# Designing a minibinder against DNA recombination-mediator protein A

A tryptophan stands out in one loop of the target, the viral DNA recombination-mediator protein A, offering a broad ring for packing and a ring NH for hydrogen bonding. The rest of the site includes polar side chains, exposed backbone and a stretch of helix. All structures and binding effects described here are computed predictions, not laboratory measurements.

Target sequence: MKYYTGVGSRETPEHILKFIEEVAYWLAGRGYTGRSGSAAGADTAFEQGFNHHEIVNGVSDHVSFEAYLPWKGFSDIREDSTHIVTPELPNYNEALEIASTIHPAWNRLSRGAKALHTRNVYQVLGLDLNTPSCVLFCYAQPTYNKHKELTGVKGGTNTAVQLAMKHNIPIYNFYLQEDIDKVKSMMEKYKA

Starting binder, 63 residues: MLEELLRDPPIRRVLAIAEAYASGRSGGVTLASVYNALARAFGDDDDLNNLAEREVFRAIRRR

Predicted starting complex, target first:
Amino acid sequence: MKYYTGVGSRETPEHILKFIEEVAYWLAGRGYTGRSGSAAGADTAFEQGFNHHEIVNGVSDHVSFEAYLPWKGFSDIREDSTHIVTPELPNYNEALEIASTIHPAWNRLSRGAKALHTRNVYQVLGLDLNTPSCVLFCYAQPTYNKHKELTGVKGGTNTAVQLAMKHNIPIYNFYLQEDIDKVKSMMEKYKA
Amino acid sequence: MLEELLRDPPIRRVLAIAEAYASGRSGGVTLASVYNALARAFGDDDDLNNLAEREVFRAIRRR
């Protein structure tokens, strides 16, 4: 089973959202199950790309989409087999502990913010918290150290990015034109 | 930061949803509706989200 993580800012620009939909459509055709969080913006664009692939090509027994929600009723979404309410999971405390070790100011977070960051752990590690995604795609402003090495991203997407870095998961950040070009090249070379 | 937050239209929308929730008169408005509104407006900024959540639930408790 092949998985990718798709995350990003609520304020992802429209032209990137359209690209994300194309990437998610292509990944479904390549046999990848997407993991995201159903937030407005980038998350929704990944989900829409998968849904479009299902509309065009039919339902697959081998490719799905896993949307991890921070609370019941998030974004007015009804829970179903592809929309998983994470606080109801038996391993939620394990995910919460992982998030607490990643976030630099965990104790200052509000209840809602803790739930959002805890949900992001599942986007990277999956339902059992032990099946890391093969690749992460995001849109967020990157941060660098003085040696121009990636240290993370700004905003709430950072929990997913930090966890991916810890697990040596390749990251493509569509804030960077270089990463857009790399993914476009892959899509041209490996047509779904 | 608090004064700037209270002037922004996003916090006004969240407070309106919180009032509807607290009144009990608006069917379909739940605690999740309040958290959804906070996440939509401030979910990408932990500092604003923390401040906004505090102020919103402070307002709910005053009812």

That tryptophan is Trp71. From the binder's third helix, Tyr35 and Ala39 rest against it and Asn36 hydrogen-bonds to it. In the following loop, binder Asp44 meets target Ser9 and Arg10. From the fourth helix, Asp46 hydrogen-bonds to target His103 and His117, while Asn50 and Glu53 engage the target segment from Arg108 to Gly112. Each mutant is compared with the baseline, the best design up to that point.

1. Does asparagine in place of Gly43 damage predicted binding? It does; binding suffers. The glycine lies in the binder's loop, just grazing target Arg10 and Leu116, and the mutant cannot be placed reliably on the target. A side chain may crowd this spot, or the loop may need glycine's backbone freedom.

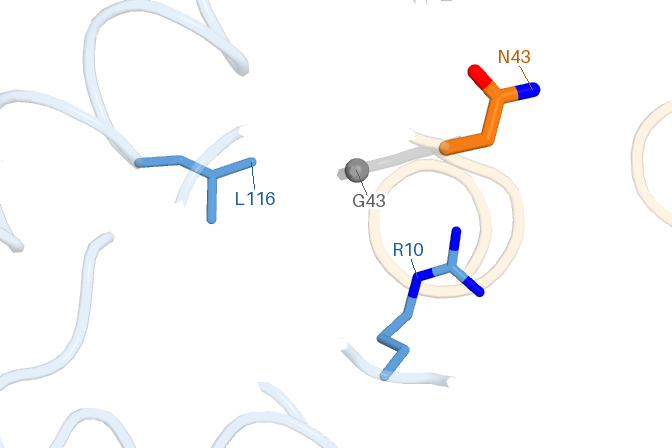
Asparagine in place of Gly43, overlaid on the earlier design's pose, with the old residue gray, the new one orange and target Arg10 and Leu116 blue. In every panel, a dashed line is a polar contact in that particular model; the text goes by what most predictions agree on, which may be fewer bonds.

2. Does leucine in place of Ala39 improve modelled binding? No, it makes binding worse. The alanine sits against target Trp71 while its backbone hydrogen-bonds to target Arg10. With leucine the bound arrangement is uncertain, perhaps because there is room for little more than a methyl group.

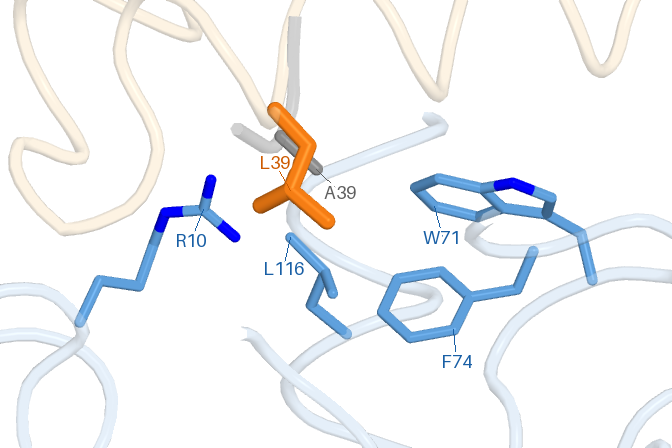
Leucine in place of Ala39, with target Arg10, Trp71, Phe74 and Leu116.

3. Does isoleucine in place of Gly43 give better predicted affinity than the baseline has? No, much poorer affinity. Glycine allows a light approach to target Arg10 and Leu116, whereas isoleucine yields no convincing complex. Both a polar and a nonpolar replacement lose here, which suggests a problem of size or loop shape.

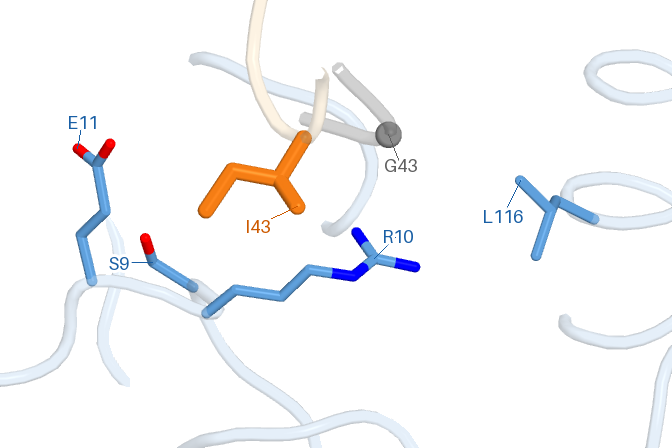
Isoleucine in place of Gly43, with target Ser9, Arg10, Glu11 and Leu116.

4. Is the binder improved by arginine in place of its Pro10? It appears so; predicted binding strengthens. The proline, in the second helix, has no lasting contact with the target. The arginine just reaches target Glu11, and binder Asp44 gains packing against target Ser9. Attraction to the glutamate may help, as may removing a proline from a helix. This mutant becomes the baseline.

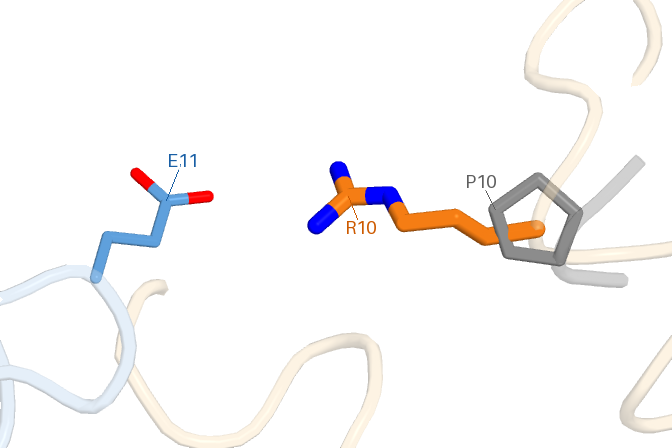
Arginine in place of binder Pro10, with target Glu11.

5. Does aspartate in place of Asn50 harm computed binding? It does, severely. The asparagine hydrogen-bonds to the backbone of target Arg108 and Ser110 and lies against Leu109, while the mutant has no dependable placement. Aspartate is similar in size but lacks the amide NH2, so it probably loses a bond to a backbone carbonyl.

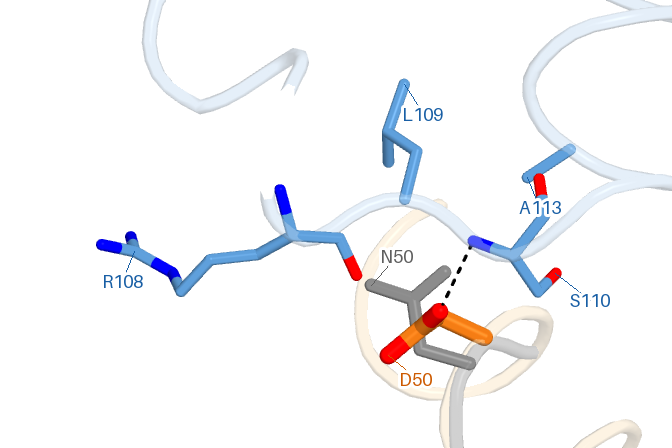
Aspartate in place of Asn50, with target Arg108, Leu109, Ser110 and Ala113.

6. Does alanine in place of Asp44 improve predicted binding? No, it makes binding far worse. The aspartate forms a salt bridge with target Arg10 and hydrogen-bonds to that residue's backbone and to target Ser9. A methyl group can make none of these bonds, which likely explains why no clear binding mode emerges.

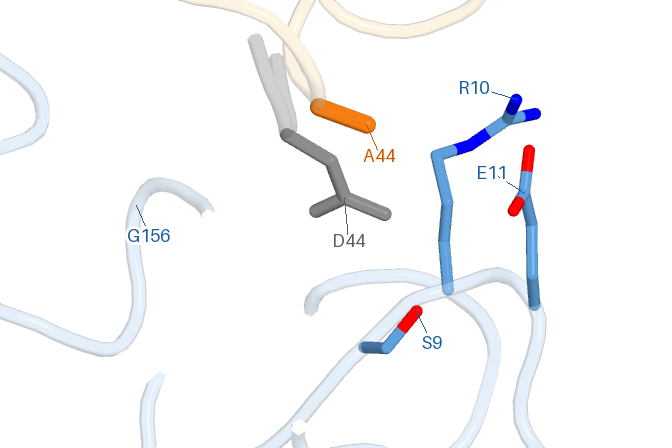
Alanine in place of Asp44, with target Ser9, Arg10, Glu11 and Gly156.

7. Does histidine in place of Asp44 raise the expected affinity above the baseline's? No, affinity falls sharply. The aspartate's close fit with target Ser9 and Arg10 gives way to a poorly defined complex. Histidine is bulkier and mostly uncharged, so it is presumably a weak substitute for a carboxylate beside an arginine.

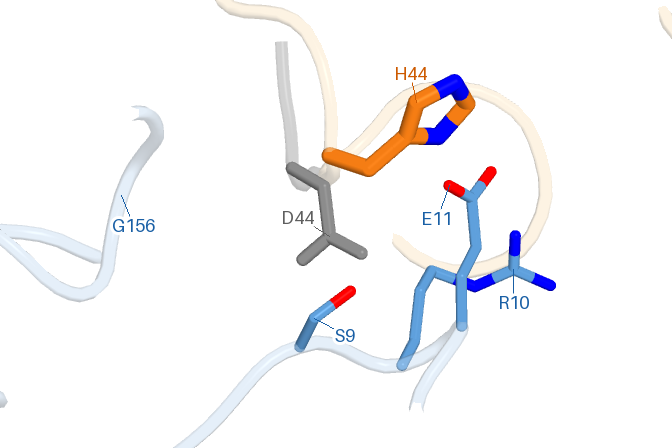
Histidine in place of Asp44, with target Ser9, Arg10, Glu11 and Gly156.

8. Is the binder improved by tryptophan in place of Asn50? It appears not; modelled binding worsens greatly. The mutant cannot be positioned with confidence. Its large ring probably does not fit where the small amide bonds to the backbone of target Arg108 and Ser110.

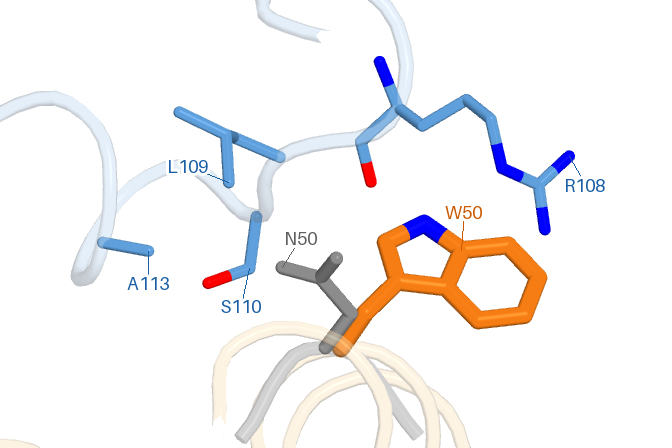
Tryptophan in place of Asn50, with target Arg108, Leu109, Ser110 and Ala113.

9. Does phenylalanine in place of Asn50 damage predicted binding? It does; binding suffers badly. The ring leans on target Ser110, but both hydrogen bonds to the target backbone are gone, as is the packing with Leu109. Nonpolar contact seems unable to replace the amide's bonds.

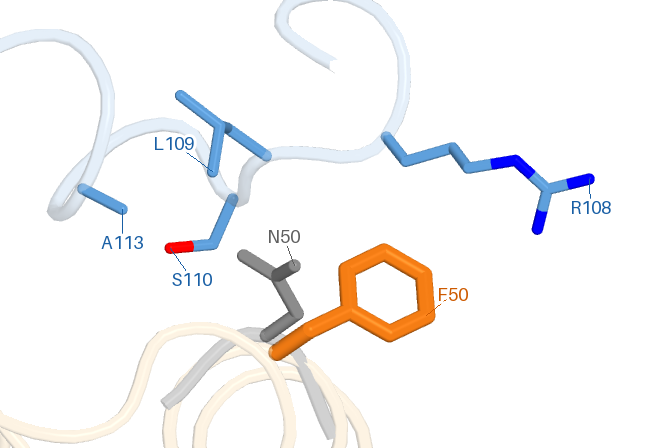
Phenylalanine in place of Asn50, with target Arg108, Leu109, Ser110 and Ala113.

10. Does glutamate in place of Asp44 improve computed binding? No, it makes binding worse. Glutamate still touches target Arg10 and bonds to its backbone, but loses the salt bridge and the contacts with target Ser9. Elsewhere, binder Ala32 gains contact with target Gly73. The penalty is smaller than for alanine or histidine, suggesting that the carboxylate helps but the extra methylene misplaces it.

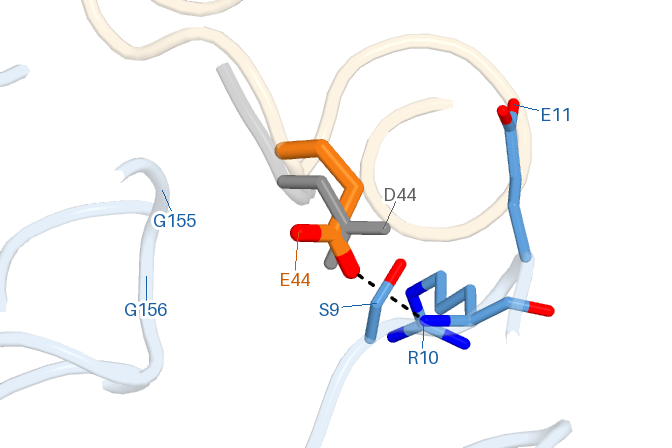
Glutamate in place of Asp44, with target Ser9, Arg10, Glu11, Gly155 and Gly156.

11. Does phenylalanine in place of Glu53 give better predicted affinity than the baseline has? No, far poorer affinity. The glutamate hydrogen-bonds to target Ser110 and the backbone of Arg111 and Gly112, at the start of a helix, where free NH groups suit a negative charge. Phenylalanine cannot accept those bonds, a plausible reason that its complex is uncertain.

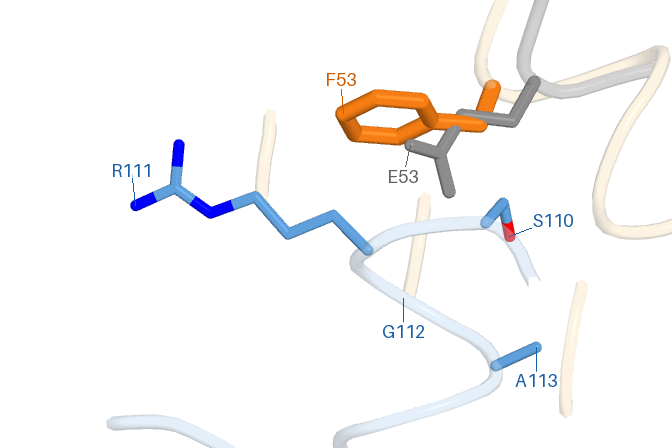
Phenylalanine in place of Glu53, overlaid on the earlier design's pose, with target Ser110, Arg111, Gly112 and Ala113.

12. Is the binder improved by glutamate in place of Asn36? It appears not; predicted binding is much weaker. The asparagine hydrogen-bonds to target Trp71 and the backbone of Gly73 and Ser75, and nestles against Phe74. The mutant finds no reliable fit, probably because glutamate is longer, charged and unable to donate a hydrogen bond.

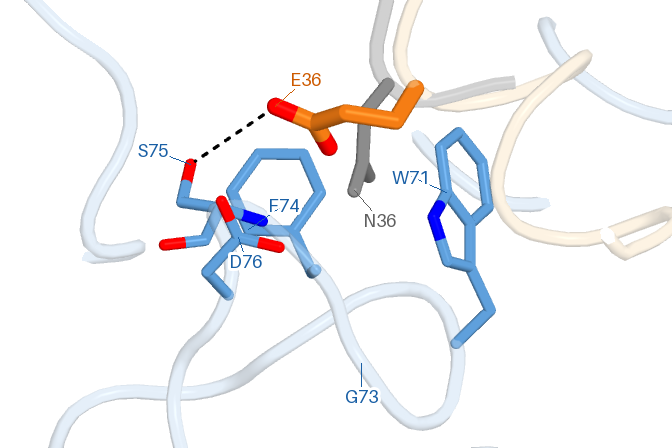
Glutamate in place of Asn36, with target Trp71, Gly73, Phe74, Ser75 and Asp76.

13. Does tryptophan in place of Ala32 harm modelled binding? It does, by a wide margin. This third-helix alanine only skims target Trp71, Lys72 and Gly73, whereas the tryptophan presses against Trp71 and Lys72. The added contacts do not explain the loss, though the bulk may strain the neighbouring fit.

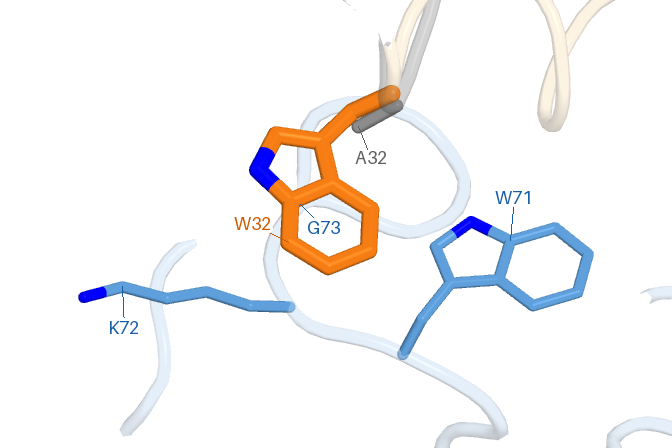
Tryptophan in place of Ala32, with target Trp71, Lys72 and Gly73.

14. Does aspartate in place of Arg40 improve predicted binding? Yes. In both baseline and mutant, this third-helix residue only brushes target Arg10, so direct contacts do not account for the gain. Swapping a positive charge for a negative one may ease repulsion from that arginine. The mutation joins binder Arg10 in the baseline.

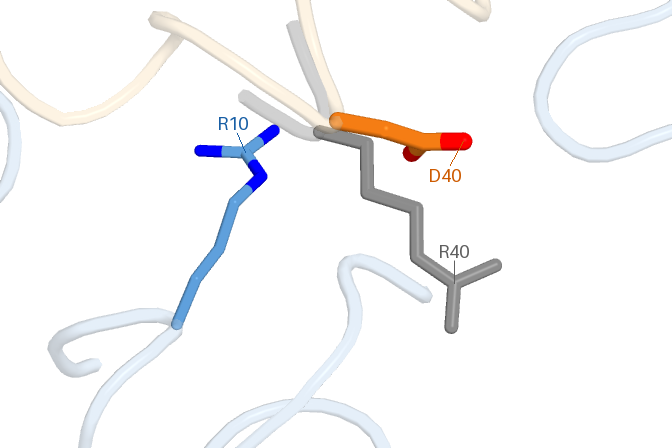
Aspartate in place of Arg40, with target Arg10.

15. Does methionine in place of Asn49 give better expected affinity than the baseline has? Yes, better affinity. The asparagine, in the fourth helix, makes only glancing contact with target Ser110, Ala113 and Leu116. Methionine settles against target Gly112 and Ala113, small residues that a flexible nonpolar chain can plausibly cover well. Binder Ala32 also gains packing with target Gly73, while binder Glu53 loses its bond to the backbone of target Arg111. The mutation is kept.

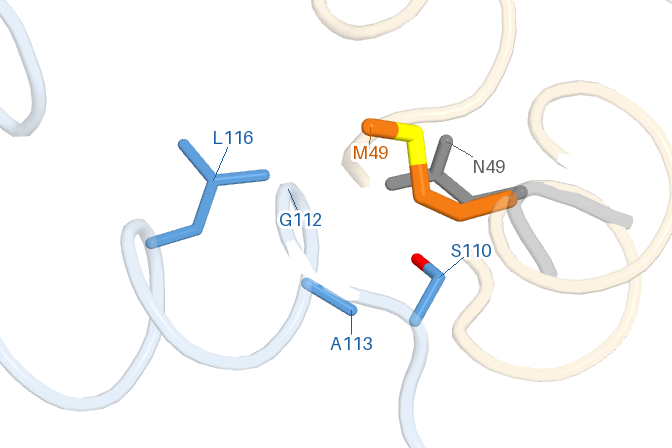
Methionine in place of Asn49, with target Ser110, Gly112, Ala113 and Leu116.

The best design overall carries arginine in place of Pro10, aspartate in place of Arg40 and methionine in place of Asn49. Its predicted binding is far better than the starting binder's, and its interface is modelled with confidence, including a hydrogen bond from binder Arg54 to the backbone of target Arg108.

Final binder: MLEELLRDPRIRRVLAIAEAYASGRSGGVTLASVYNALADAFGDDDDLMNLAEREVFRAIRRR

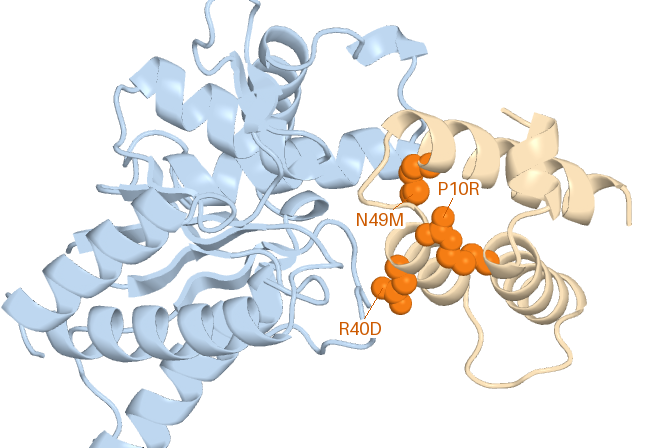
The whole final complex, with the target pale blue, the binder pale orange and the side chains that differ from the start as orange spheres.

Against this target, the predictions favor closely fitted polar side chains: Asp44 for target Ser9 and Arg10, Asn36 for the target's Trp71 loop, Asn50 for the backbone of target Arg108 and Ser110, and Glu53 for the start of the adjoining helix. Binder Tyr35 and Asp46 also form part of the interface, though no mutant tests them. Around this core, the predictions favor methionine at binder position 49, arginine at 10 near target Glu11, and aspartate at 40 near target Arg10. They disfavor added bulk at binder Ala32, Ala39 and Gly43, aromatic rings at 44, 50 and 53, acids in place of Asn36 or Asn50, and removing or extending the acidic side chain at 44.